Researcher: The target is an antibiotic biosynthesis monooxygenase, or possibly one domain of it, and the binder is a nanobody.

Target: MIKVMIGFHKKPDSDIQPVLQKLRSFAMTFQGFKGMESLESDEGGSIIVMEFNWESLDHWKAWKASQVQKQILEDAAGLLLDRPKMSVYKVVPLSGWPTGGSLP

Starting nanobody: QVQLVESGGGSVQPGESLRLSCQASGRDLTFPFMAWYRQAPGKQRELVARIGLGGRIDYGDSAWGRFTISRDNTRNTVYLQMTSLNVEDTAVYYCNGRAMRLRGGVEFLDYWGRGTQVTVSS

Computed backbone of the complex, before any changes:
Amino acid sequence: MIKVMIGFHKKPDSDIQPVLQKLRSFAMTFQGFKGMESLESDEGGSIIVMEFNWESLDHWKAWKASQVQKQILEDAAGLLLDRPKMSVYKVVPLSGWPTGGSLP
Amino acid sequence: QVQLVESGGGSVQPGESLRLSCQASGRDLTFPFMAWYRQAPGKQRELVARIGLGGRIDYGDSAWGRFTISRDNTRNTVYLQMTSLNVEDTAVYYCNGRAMRLRGGVEFLDYWGRGTQVTVSS
């Protein structure tokens, strides 16, 4: 399981929800797509974080390299102050502890 | 105008194979999903197979590992390779395209071909 965090620094008064919905709509046509969520700071502000979930790194790479993903982000550039920043994480389970042991 | 044009239907004997093609035409549209449906006499239309732009494939129950869907994104064409055909596969096969404008809104637009007849009889 791979989690990809994508930070969008949007312009004031811009609405990127259509961009996020379009990214989801096309990402779901790719093998290994496991879902996505959008996150905002509880302080508000201009940063939206999208969490993509992929079955494997190769599945994410296929999506990232696609023409449709590149075109959607290119068309969204006018709504943003910076290029989106992407961070890729491998899920590392917290094994054994909650299911295998008693804590005093 | 958007058109979906099916081809490859016909009459065959049980155990034989057919390959269906559907070509989508239209400007400024992308097809996130393309699919084959079928409708036998007296039955409701059912999904045979669906394929995403990114390669995700969903097979309906009727395919049972005998049918293979594929697509050529450069030609906007979807194929259905049908093998080991039997009389229960006799139906009109319809091409479906769920389209979205790459620029603009996020609404899907559904398009259907006129269908191609597949008849399996001895």

Where is the site?

Modeller: It is mostly helical. With each chain numbered sequentially, it covers target residues from Pro18 to Thr29, the following loop at Phe30 and Gln31, and a helical stretch from Val68 to Asp75. All structures and outcomes here are computed predictions, unconfirmed by experiment.

Researcher: Each candidate mutates the baseline, the best nanobody so far. In CDR3, Gly105 makes a backbone hydrogen bond to target Lys22, and Phe108 grazes Ser25. Does G105P+F108I enhance predicted binding?

Modeller: Yes, and it becomes the baseline. Neither new residue keeps a steady contact. Proline may stiffen the loop, but the two effects cannot be separated.

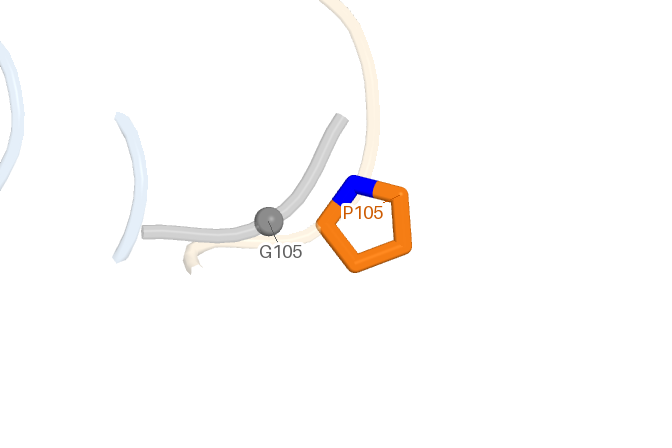
G105P, with no target residue near enough to draw; close-ups show old side chains gray, new ones orange and target residues blue. Here and below, any dashes link polar atoms that lie close in one sampled model; the description keeps to bonds found in a majority of the models.

Researcher: Gly52 in CDR2 brushes target Thr29, while Val106 in CDR3 rests on Pro18, Gln21 and Lys22. How does G52S+V106T affect complex formation?

Modeller: It is predicted to be strongly disfavoured. Ser52 hydrogen-bonds to target Thr29, but binder Gly54 and Gly55 each lose a bond there, and Thr106 only skims Lys22 and Ser25. A displaced CDR2 or lost hydrophobic packing could be responsible.

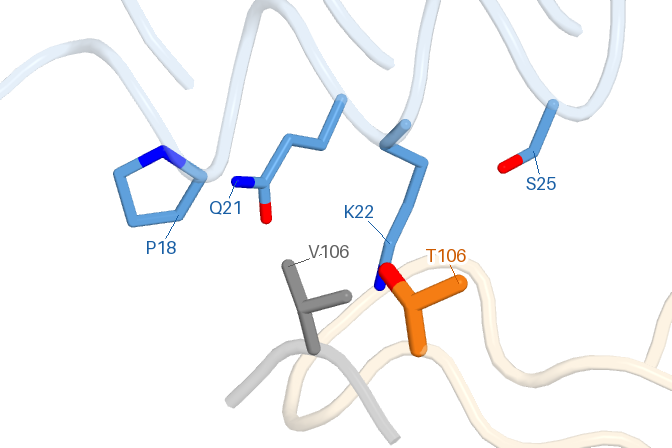
V106T with target Pro18, Gln21, Lys22 and Ser25.

Researcher: Gly54 in CDR2 hydrogen-bonds to target Thr29 through its backbone. Where does G54S land against the baseline?

Modeller: Far below it, with no reliable pose predicted. The loop may need a backbone shape that glycine adopts most easily.

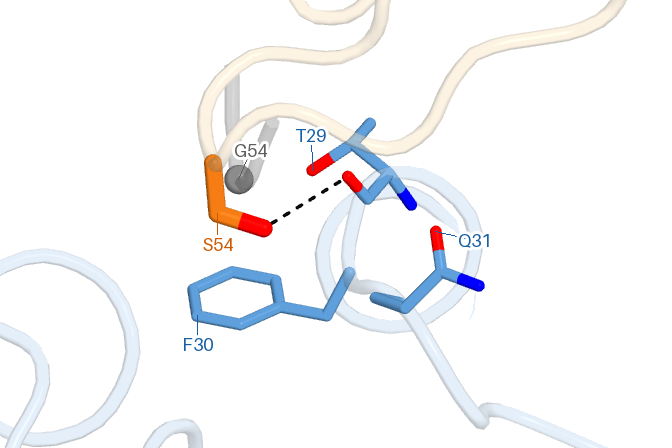
G54S with target Thr29, Phe30 and Gln31.

Researcher: Pro32 in CDR1 lies against target Phe26. Is P32L expected to enhance binding?

Modeller: Yes, and it is carried forward. Leu32 covers target Ser25, Phe26 and Thr29, and CDR2 reaches Gln31, although CDR3 loses some contacts. The longer hydrophobic side chain probably fills this helix face better.

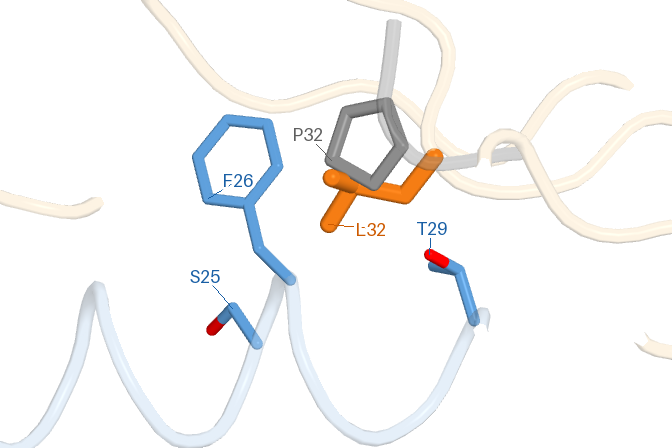
P32L with target Ser25, Phe26 and Thr29.

Researcher: Gly54 and Gly55 bond to target Thr29; in CDR3, Leu102 now just grazes Lys22, and Ile108 grazes Ser25. What is predicted for G54Y+G55S+L102F+I108T?

Modeller: Complex formation is disfavoured. Tyr54 packs against target Phe30 and Val68, Ser55 bonds to Thr29 and Gln31, and Phe102 gains Phe26, Gln71 and Ile72. Losing the Gly54 bonds may outweigh these gains, though no mutation is isolated.

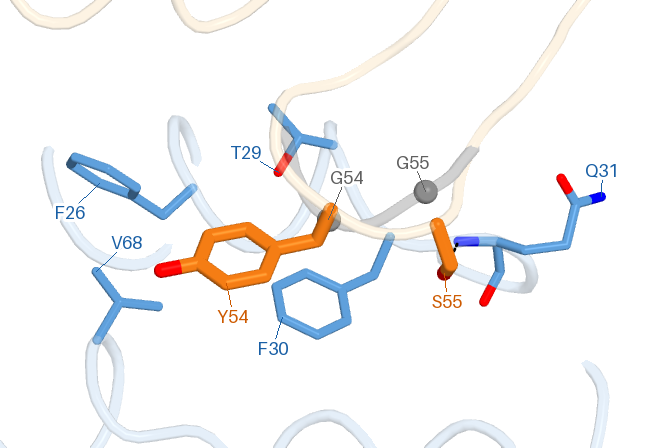
G54Y+G55S with target Phe26, Thr29, Phe30, Gln31 and Val68.

Researcher: Leu32 covers target Ser25, Phe26 and Thr29, while Leu109 in CDR3 has no lasting contact. Where does L32P+L109F land?

Modeller: Below the baseline in the prediction. Pro32 reaches only target Phe26, and Phe109 makes no steady contact. Since P32L helps on its own, reversing it is the likely cost.

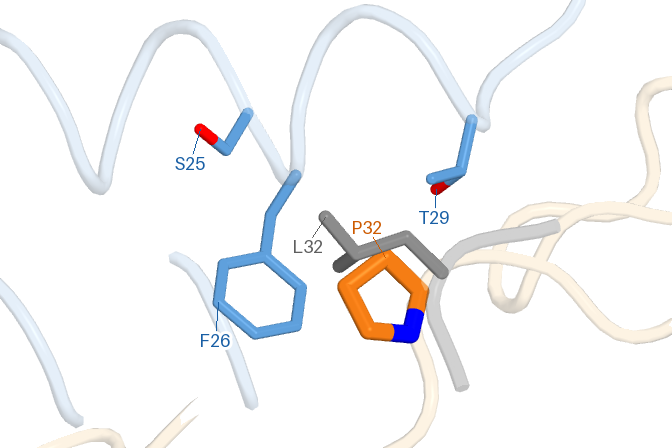
L32P with target Ser25, Phe26 and Thr29.

Researcher: In CDR2, Leu53 leans on target Phe26, and Gly55 bonds to the Thr29 backbone. Does L53M+G55P enhance modelled binding?

Modeller: No, it is greatly diminished. Met53 adds packing on target Thr29, but Pro55 bonds to Gln31 instead, and binder Gly54 loses a Thr29 bond. Proline lacks a backbone NH and may distort the turn, though methionine could contribute.

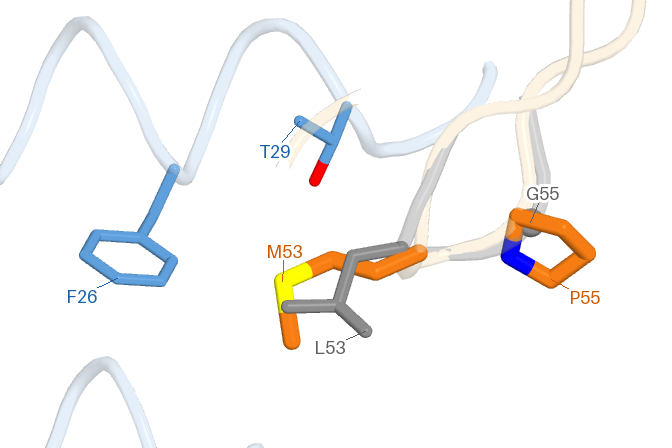
L53M+G55P with target Phe26 and Thr29.

Researcher: Asp110 in CDR3 has no steady target contact. How does D110N affect complex formation?

Modeller: It is predicted to be essentially unaffected, so the baseline stays. Asn110 also stays clear of the target, suggesting that this charge matters little.

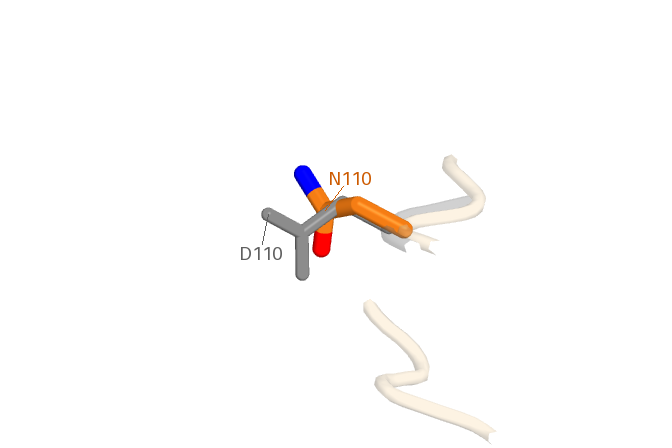
D110N, with no target residue near enough to draw.

Researcher: Leu32 covers target Ser25, Phe26 and Thr29, and binder Phe33 meets target Met28 and Thr29. Gly54 bonds to Thr29, and Val106 rests on Pro18, Gln21 and Lys22. Where does L32D+F33W+G54L+V106K land?

Modeller: Far below the baseline, without a dependable predicted pose. Charges at hydrophobic contacts, a bulkier ring and the loss of glycine are all plausible causes.

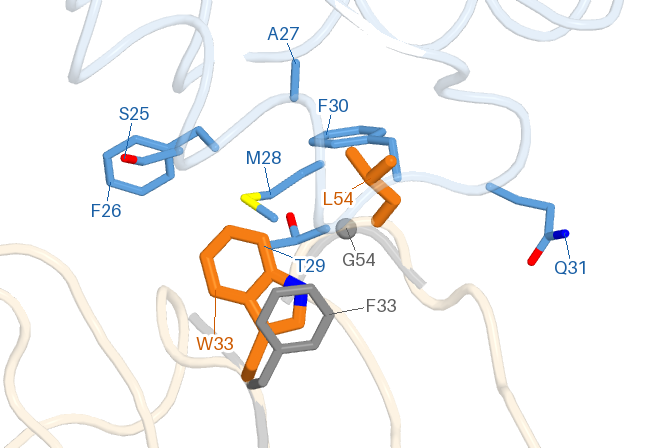
G54L+F33W, laid onto the baseline's pose, with target residues Ser25 through Gln31.

Researcher: Ile108 brushes target Ser25, while binder Asp28 in CDR1, Leu109 and Asp110 make no steady contact. Does D28T+I108F+L109F+D110N enhance predicted binding?

Modeller: Yes, and all four enter the baseline. The restored Phe108 packs against target Ser25, and binder Leu102 regains Phe26 and its Lys22 bond, while CDR2 lets go of Gln31. The other three new residues remain off the target. CDR3 may sit better, but no single mutation can take the credit.

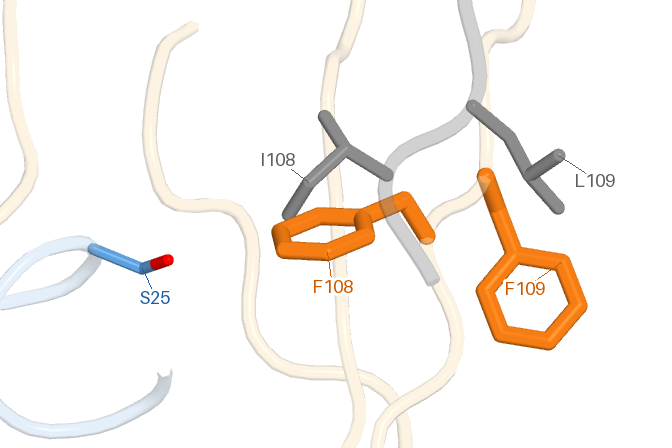
I108F+L109F with target Ser25.

Researcher: Gly54 still bonds to target Thr29. What is predicted for G54V?

Modeller: Complex formation is strongly disfavoured. Val54 bonds to the backbone at target Thr29 and Gln31 and touches Phe30, but binder Gly55 loses its Thr29 bond and Arg56 its Phe30 packing. As with serine, a side chain here seems to upset the turn.

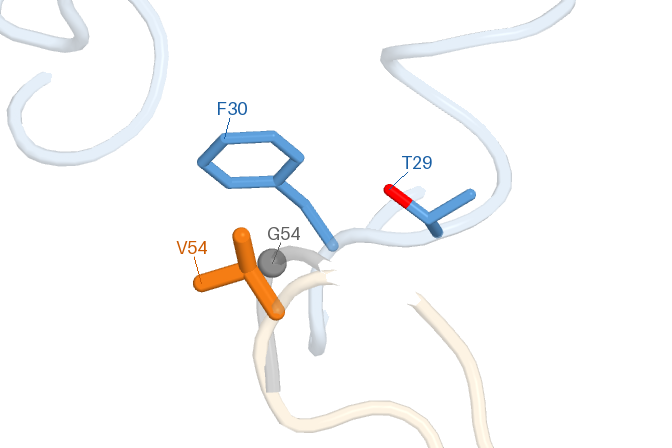
G54V with target Thr29 and Phe30.

Researcher: Arg56 in CDR2 makes a backbone bond with target Thr29 and lies against Thr29 and Phe30. Where does R56M land?

Modeller: On par in the prediction, so arginine stays. Met56 keeps those contacts and adds target Gln31. The backbone and a long side chain apparently matter more than the charge.

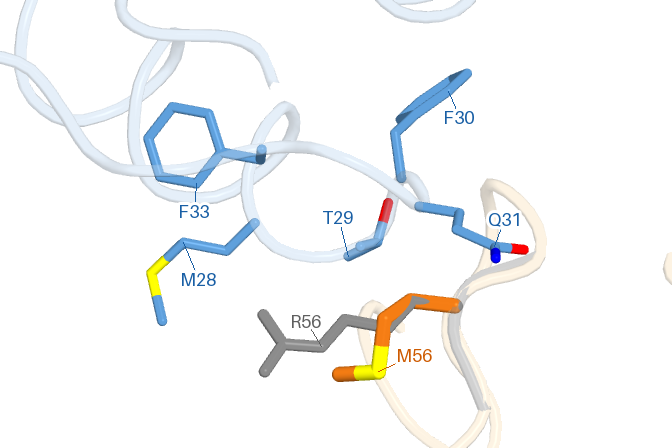
R56M with the target's Met28, Thr29, Phe30, Gln31 and Phe33.

Researcher: Leu53 now touches target Phe26 and Thr29. Is L53Q expected to enhance binding?

Modeller: No, it is essentially unaltered, and leucine stays. Gln53 keeps both contacts and hydrogen-bonds to target Thr29. That bond may only repay the cost of taking a polar group out of water.

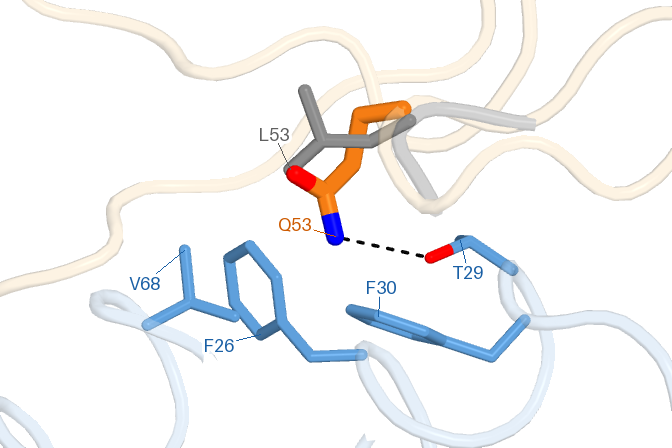
L53Q with target Phe26, Thr29, Phe30 and Val68.

Researcher: Gly52 makes only glancing contact with target Thr29. How does G52P affect complex formation?

Modeller: It is predicted to be strongly disfavoured. Pro52 presses on target Thr29, binder Leu53 shifts to Phe30 and Val68, and Gly54 loses a Thr29 bond. The ring probably pushes CDR2 out of place.

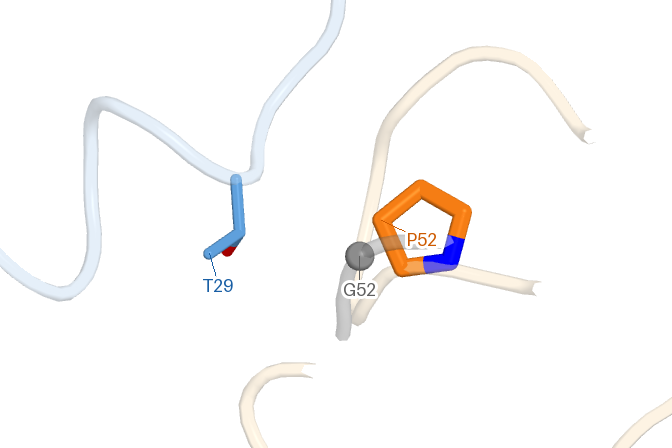
G52P with target Thr29.

Researcher: From that same glancing contact, where does G52Y land?

Modeller: Its prediction falls far below the baseline. Tyr52 packs against target Thr29, but binder Phe33 loses that contact and Leu32 loses Ser25. There seems to be too little room for a side chain.

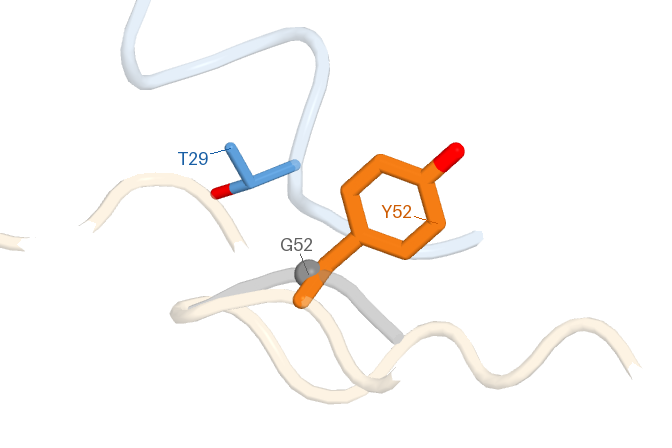
G52Y with target Thr29.

Researcher: Gly52 and Gly54 sit at target Thr29. Leu102 bonds to Lys22 and nestles among Phe26, Val68, Gln71 and Ile72, while Val106 touches Pro18 and Lys22. Does G52Y+G54S+L102Q+V106I enhance modelled binding?

Modeller: No, it is greatly diminished, and no trustworthy pose emerges. Each glycine mutation is damaging alone, so this says little about the CDR3 pair.

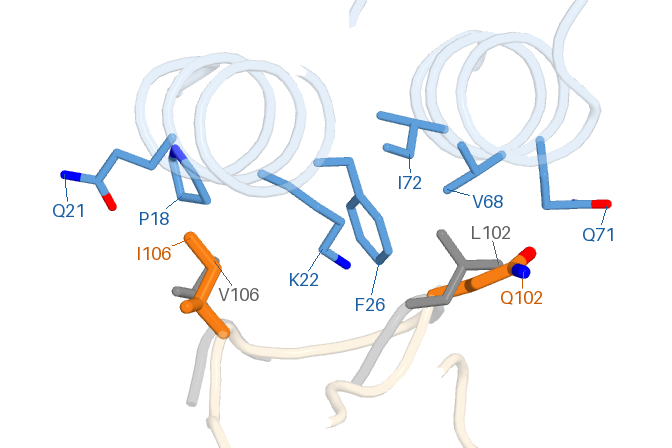
L102Q+V106I with target Pro18, Gln21, Lys22, Phe26, Val68, Gln71 and Ile72.

Researcher: With Gly52 and Gly54 at target Thr29, Leu53 on Phe26 and Thr29, and Val106 on Pro18 and Lys22, what is predicted for G52N+L53N+G54P+V106A?

Modeller: Complex formation is strongly disfavoured. Asn52 bonds to target Thr29, and Ala106 still reaches Pro18 and Lys22, but binder residues 54 to 56 all lose their Thr29 bonds. Replacing both glycines is the likeliest cause.

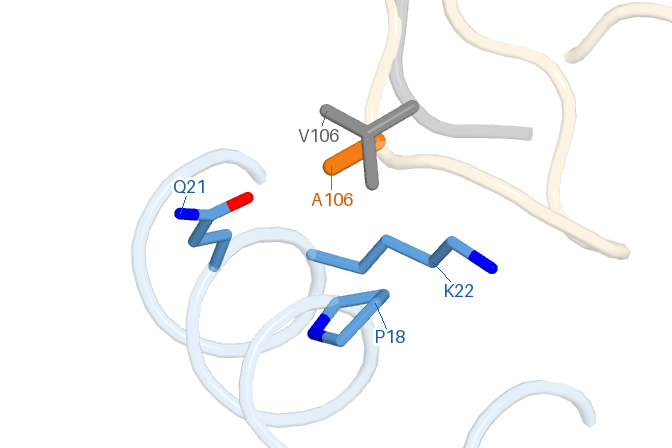
V106A with target Pro18, Gln21 and Lys22.

Researcher: Which design is best overall?

Modeller: The one carrying D28T+P32L+G105P+L109F+D110N, with Phe108 back as it began. It is predicted to bind far better than the start, with a confidently modelled interface.

Final nanobody: QVQLVESGGGSVQPGESLRLSCQASGRTLTFLFMAWYRQAPGKQRELVARIGLGGRIDYGDSAWGRFTISRDNTRNTVYLQMTSLNVEDTAVYYCNGRAMRLRGPVEFFNYWGRGTQVTVSS

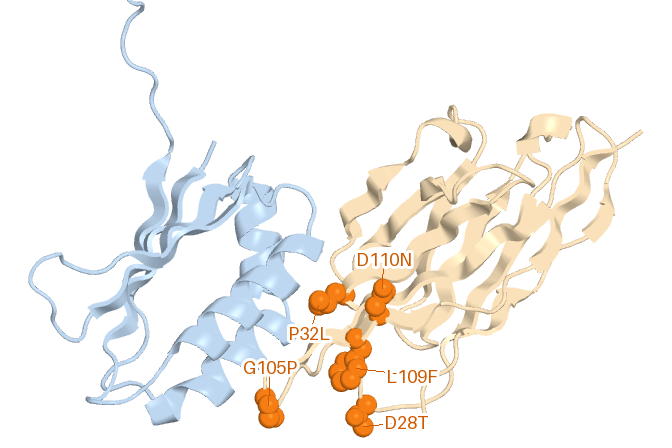
The final complex, with the target pale blue, the binder pale orange and side chains that differ from the start as orange spheres.

Researcher: What does this target want from a binder?

Modeller: The predictions favour hydrophobic cover around target Phe26, supplied by binder Leu32, Leu53, Met100 and Leu102 along with Thr30. Leucine at 32 is the one improvement isolated by a single mutation. Binder Phe33 covers target Met28 and Thr29.

They also favour a compact CDR2, with glycine at 52, 54 and probably 55, whose residues 54 to 56 hydrogen-bond to target Thr29 through their backbone. Position 53 tolerates glutamine, and 56 tolerates methionine.

In CDR3, the best model has Leu102 and Gly104 bonding to target Lys22, Arg103 forming a salt bridge with Asp75, Val106 on Pro18 and Lys22, and Phe108 on Ser25, though none is tested alone. The predictions argue most clearly against side chains at binder positions 52 and 54, where new contacts repeatedly come at the expense of the existing fit around target Thr29.